User: The target is a flavodoxin-like domain-containing protein from Cellulosilyticum.

Target sequence: MKTLVVYASKHGATKVGAERIAKGLEGEVQLVSIKDKSDIVLDNYEKVILGTPIYAGMINKDIKSFCEAHMDILKTKKVALYFCCMDSSQIENYLKNNFTEEFIKNLTAVESCGGAFYFKKMNFFEKFIIKKITESKEKTKENPAKVDTKVDIELFDEERISKFTTALNQV

Starting minibinder sequence: MGFMNFVEEHREALREVVKMYKKYYEKGKIESKEEDLPEDIVNMIEDVFGIEVSEEERKKFKKLVEEFLKEN

In silico complex, binder last:
């Protein structure tokens, strides 16, 4: 059984999510960045895992385009999807907003892997935007946290990752 | 309109982002023309998030960015 993990990761969180998922998968696993999609031969794989961050309720545009371009062959595979996102309660909405009902119905597994902010890999504007958006969510809490962009943050959800890999190993 | 809901949820944070970008423009660190700054900022947001905003939402967001750019 050969499994392909295709992920979109600008700052590394979705890539680390892919690595943690691969660690729990049985069989041969290959990880490929969506930036290298021209090297992908889907015929070689029985399982295809798609990984994408979620921002503003939207998946990465290159993952979206990849799914659209390969829909016919993906229908013949065992396809699973993980989101790199902090709010796992929104998974159903993310699916409905970004994918057709037919695609969703045929997914083997869907989960959030949690996420990370690798600020050391971001340019100034990226750090500024992520900091301000994150702090905006915190303003209603009794003790709102300030984001220190000098320090990387990892909040991966190992229970959800284990659930995802267990489901994939059973098919 | 999921993107515009996000924009309104984080309106003040996005205002600060626009003001910071304008500050860099005023320091000569942005090579674009002043009239192109709203498009630059929308493109920057799309690039940071790796998303593609619809043409309808892009127009609405650009108008909001233009308002922020005119603020003191």
């Amino acid at each position: 059984m050969k499994t392909l993990v295709v992920y979109a990761s600008k700052h590394g969180a979705t890539k680390v999510g892919a690595e943690r998922i691969a660690k729990g998968l049985e069989g041969e696993v290959q990880l490929v960045s969506i930036k290298d999609k021209s090297d992908i031969v889907l015929d070689n794989y029985e399982k295809v895992i798609l990984g994408t961050p979620i921002y503003a309720g939207m998946i990465n545009k290159d993952i979206k385009s990849f799914c659209e371009a390969h829909m016919d062959i993906l229908k013949t595979k065992k396809v699973a999807l993980y989101f790199c996102c902090m709010d796992s309660s929104q998974i159903e909405n993310y699916l409905k907003n970004n994918f057709t009902e037919e695609f969703i119905k045929n997914l083997t597994a869907v989960e959030s892997c949690g996420g990370a902010f690798y600020f050391k890999k971001m340019n100034f504007f990226e750090k500024f935007i992520i900091k301000k958006i994150t702090e905006s969510k915190e303003k209603t809490k009794e003790n709102p946290a300030k984001v220190d962009t000098k320090v990387d943050i990892e909040l991966f959800d190992e229970e959800r990752i284990s659930k995802f890999t267990t489901a994939l190993n059973q098919v | 309109m999921g993107f515009m809901n996000f924009v309104e949820e984080h309106r003040e944070a996005l205002r600060e982002v626009v003001k910071m970008y304008k500050k860099y423009y005023e320091k000569g660190k942005i090579e674009s023309k002043e009239e192109d700054l709203p498009e630059d900022i929308v493109n920057m947001i799309e690039d940071v998030f790796g998303i593609e905003v619809s043409e309808e939402e892009r127009k609405k967001f650009k108008k909001l960015v233009e308002e922020f750019l005119k603020e003191n």

Reply: All structures and binding effects here are computed by a model, not measured.

User: The first step makes E16D and I51P in the binder. E16 forms a salt bridge with target K132, and loop residue I51 touches target M58. What happens?

Reply: The variant is expected to be a much weaker binder. Both contacts survive, but binder G50 loses its backbone hydrogen bond to target K61, and binder F3 leaves target A56. Proline may distort the loop.

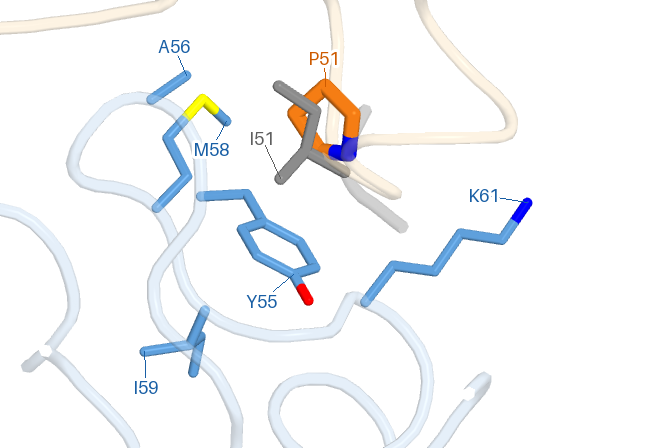
I51P near target M58 and K61, with the old side chain gray, the new one orange and target residues blue. The close-ups each come from a single predicted structure, whose polar contacts are dashed; the text follows the consensus of the predictions, so the two can differ.

User: What about F3D and M44V? F3 touches target A56, and M44 lies against target F125 and I129.

Reply: They are predicted to weaken binding greatly. D3 finds no steady partner, and V44 only grazes I129. Both probably leave nonpolar target surface uncovered.

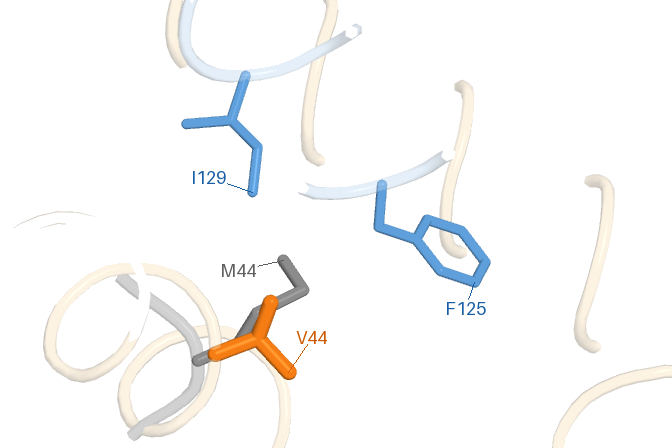
M44V beside target F125 and I129.

User: Next come F3H, E16Y and E52Y, at residues touching target A56, K132 and K61, respectively.

Reply: Affinity is expected to fall sharply. No reliable pose emerges, so contacts cannot explain it, though removing acids beside lysines could contribute.

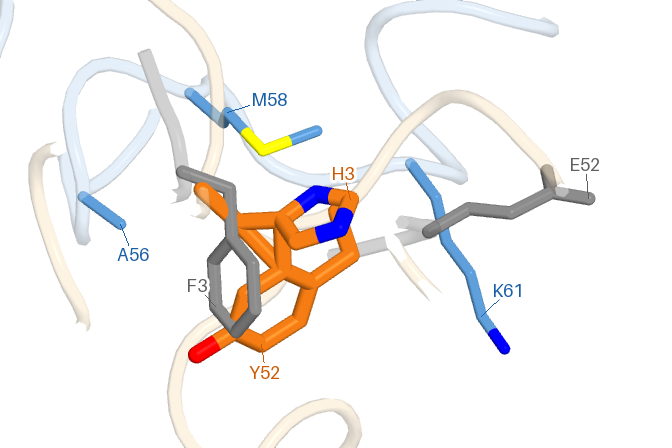
E52Y and F3H overlaid on the earlier pose, near target A56, M58 and K61.

User: And A13E with I51E? A13 sits against target K132, and I51 against target M58.

Reply: This is also expected to be a far weaker binder, with an uncertain pose. A charge beside nonpolar M58 may be costly. The starting sequence remains the working design.

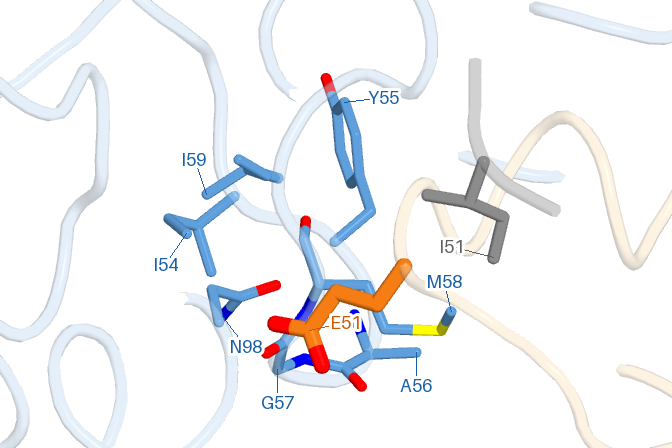
I51E overlaid on the earlier pose, near target Y55, A56 and M58.

User: How do G2V and F49L fare? G2 grazes target A56, while F49 contacts target Y55 and I129.

Reply: They are predicted to strengthen binding, and this becomes the working design. V2 reaches target G57 and N97, binder F3 gains target M58, and L49 retains only Y55. Valine's added surface may help, though neither mutation is tested alone.

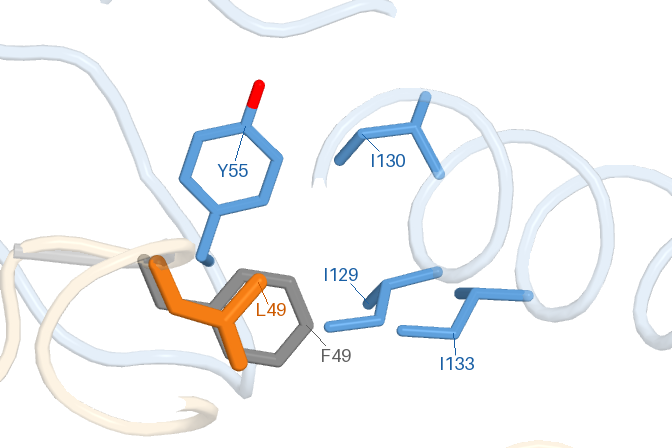
F49L among target Y55, I129 and I133.

User: Now E16N and Y21W. E16 pairs with target K132, and Y21 rests on target F125.

Reply: A large drop in affinity is expected, and the pose is unreliable. Lost charge or excess bulk could be responsible.

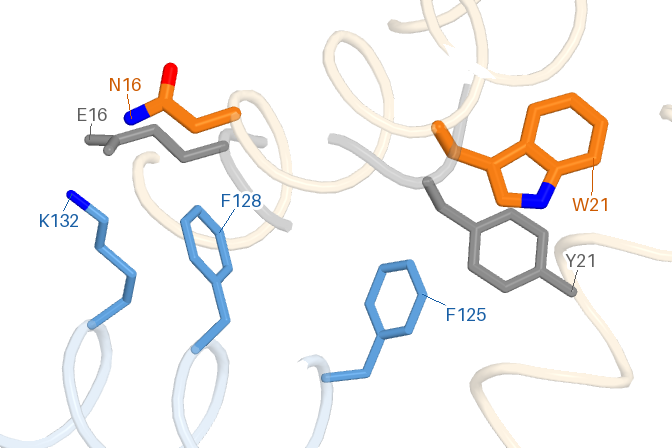
E16N and Y21W overlaid on the earlier pose, near target F125, F128 and K132.

User: What of M20E and Y24Q? In the binder's second helix, M20 touches target F124 and F128, and Y24 touches target F124 and F125.

Reply: These are expected to enhance affinity, and both join the working design. E20 spans all three phenylalanines, while Q24 keeps F125. Their methylene groups may cover the rings while their polar tips stay in water.

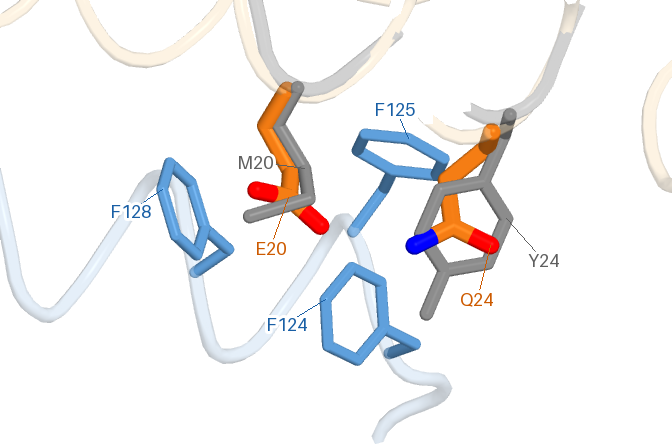
M20E and Y24Q against target F124, F125 and F128.

User: Then H10S, E20D and I51M. H10 hydrogen-bonds to target S136 and touches target I133 and K137. E20 covers the phenylalanines, and I51 meets target M58.

Reply: Predicted binding is much weaker. S10 has no stable contact, D20 keeps only F128, and M51 stays on M58. The shorter side chains at 10 and 20 probably lack reach.

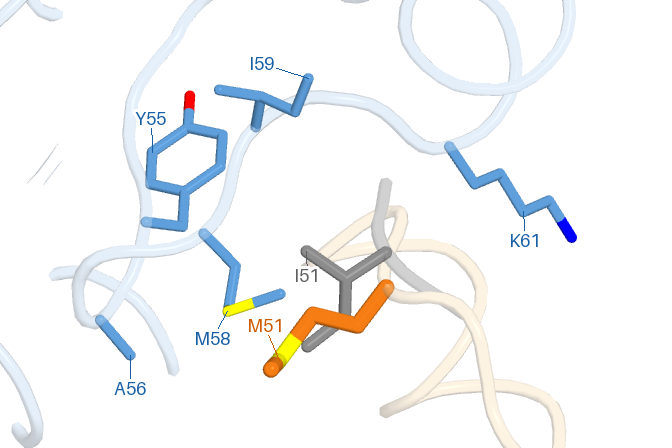
I51M near target Y55, M58 and K61.

User: How about F6L, L14D and I51L? F6 contacts target A56 and I133, L14 brushes I133, and I51 touches target M58.

Reply: The combination is expected to reduce affinity greatly. L6 only skims A56, D14 has no steady partner, and L51 keeps M58. Losing the ring that bridges A56 and I133 may matter, as may the new charge.

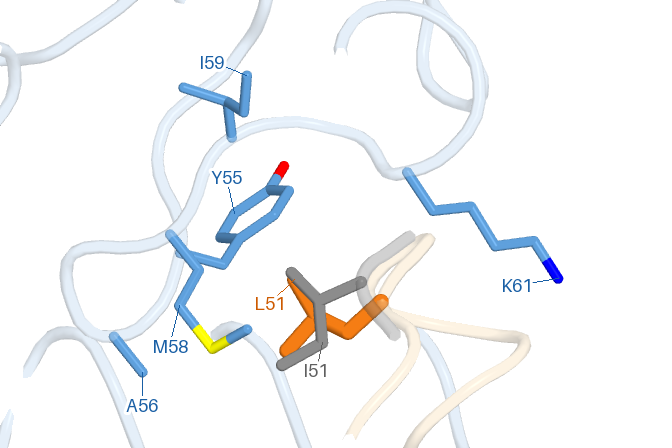
I51L near target Y55, M58 and K61.

User: And F6M, D47E and I51M? F6 and I51 have those same partners, while D47 makes a salt bridge and a backbone hydrogen bond with target K10.

Reply: Again, a much weaker binder is expected. M6 only brushes I133, E47 loses both bonds, and M51 trades M58 for a backbone hydrogen bond with target G57. Binder V2 also loses its contacts, suggesting that the binder shifts.

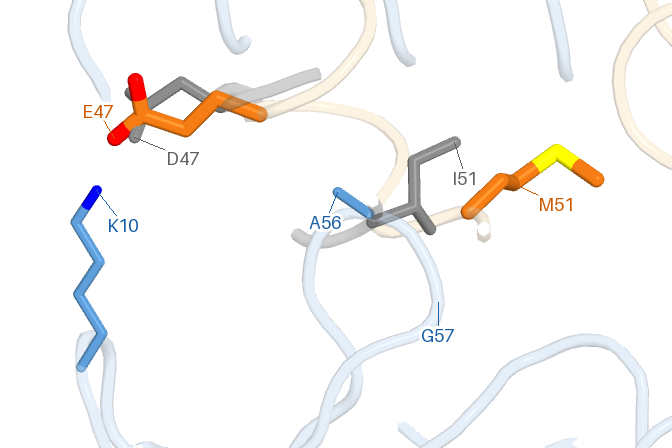
I51M and D47E near target K10, A56 and G57, with the old binder overlaid on the new pose.

User: What do A13L and Q24N do? A13 touches target K132, and Q24 touches target F125.

Reply: They are predicted to weaken binding. L13 adds target I133, but binder H10 loses its packing against target I133, S136 and K137, perhaps crowded out by leucine. The shorter N24 only skims target F124 and F125.

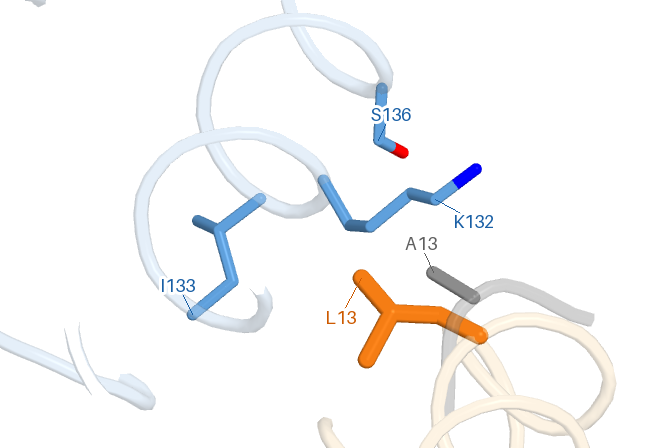
A13L beside target K132, I133 and S136.

User: Next are D47W and G50L. D47 bonds to target K10, and G50's backbone bonds to target K61.

Reply: Affinity is expected to drop steeply. Both new side chains touch K10, and W47 keeps its backbone bond and reaches target E126. However, the salt bridge and the K61 bond disappear, and nonpolar contact apparently fails to compensate.

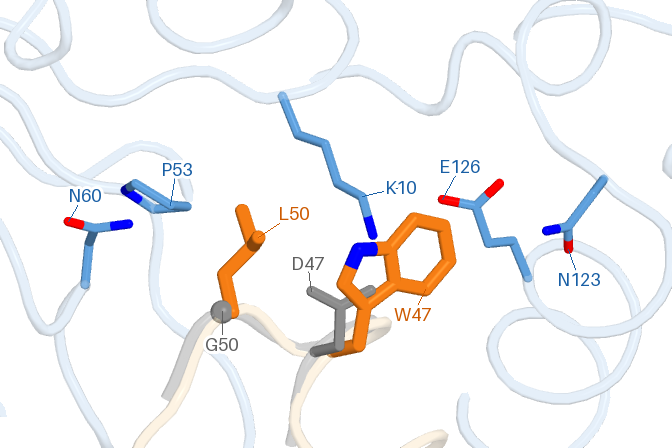
G50L and D47W near target K10, N60 and E126.

User: What about L14F, V17I and L49F? L14 grazes target I133, V17 contacts target F128 and I129, and L49 touches target Y55.

Reply: This is expected to be a stronger binder, and it becomes the working design. F14 settles against I133, I17 adds target K132, and the restored F49 touches target Y55, A56 and I129. Fuller nonpolar packing is a plausible shared cause.

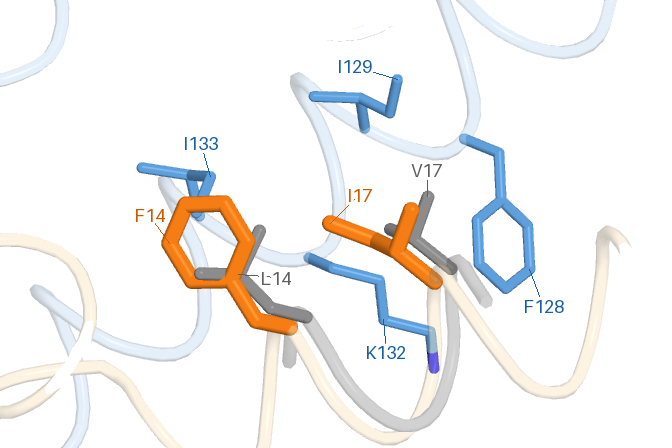
V17I and L14F against target F128, I129, K132 and I133.

User: And F14V with I45F? F14 touches target I133, and I45 now touches target I129.

Reply: Predicted binding is about the same, so the working design stays. Neither new residue holds a steady contact. Binder H10 regains I133, which may compensate.

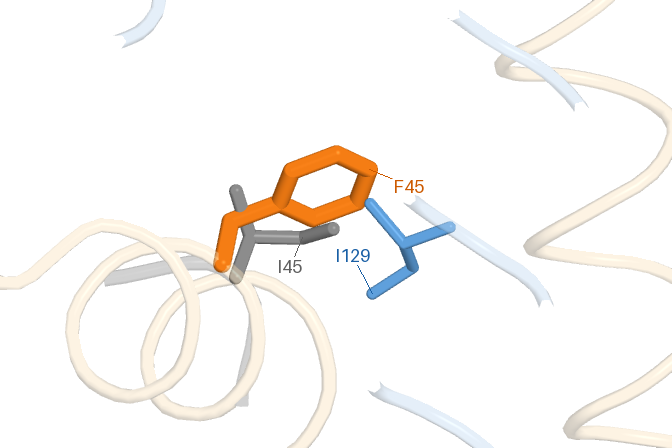
I45F near target I129.

User: How do reversions I17V and Q24Y fare? I17 contacts target F128, I129 and K132, and Q24 contacts target F124 and F125.

Reply: Affinity is expected to change little, and neither is kept. V17 loses only K132, and Y24 touches both rings. This suggests that neither I17 nor Q24 is essential to the earlier gains.

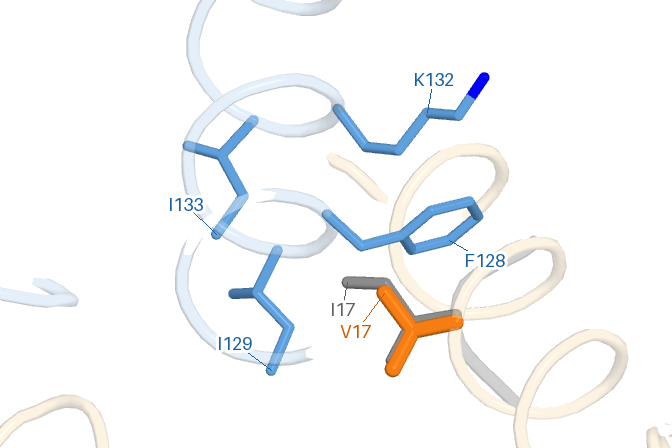
I17V near target F128, I129, K132 and I133.

User: What about V2L, F3L and E16D? V2 touches target G57 and N97, F3 touches target A56 and M58, and E16 pairs with target K132.

Reply: They are predicted to leave binding essentially unchanged, and are not adopted. L2 contacts M58 and N97, L3 grazes its partners, and D16 keeps the salt bridge. Aspartate's tolerance here points toward I51P as the first step's problem.

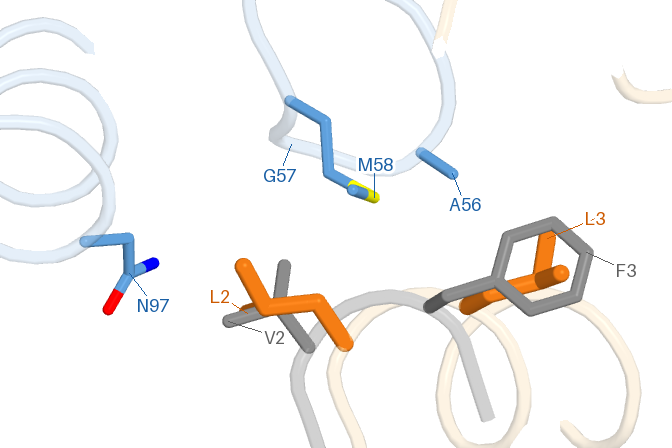
V2L and F3L near target A56, G57, M58 and N97.

User: Which design is best overall, and what does this target want?

Reply: The best carries G2V, L14F, V17I, M20E and Y24Q, and is expected to be a much stronger binder than the start.

Final sequence: MVFMNFVEEHREAFREIVKEYKKQYEKGKIESKEEDLPEDIVNMIEDVFGIEVSEEERKKFKKLVEEFLKEN

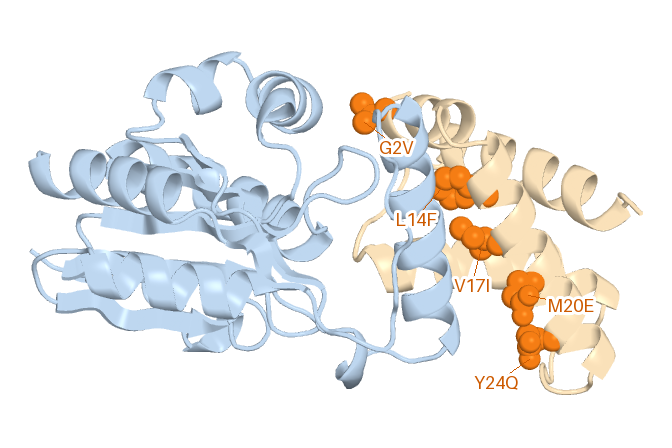
The final complex, with the target pale blue, the binder pale orange and side chains differing from the start as orange spheres.

The predictions favor nonpolar cover for two target regions. Binder V2, F3 and I51 meet the target loop around A56 to M58, while binder I17, Y21, M44 and V48 cover the target helix around F125 to I129. Binder F6 and F49 bridge the two. Beside the target's phenylalanines, long side chains such as binder E20 and Q24 fit despite being polar.

They also favor keeping the polar anchors: binder H10 with target S136, an acid at binder 16 with target K132, binder D47 with target K10, and binder G50's backbone with target K61.

Binder positions 2, 14, 17 and 45 accept some variation among nonpolar residues. The predictions disfavor polar residues at 3, enlarging A13, shortening E20 or Q24 to aspartate or asparagine, and replacing F6, D47 or I51. Every step combines mutations, so these single-position preferences remain inferences.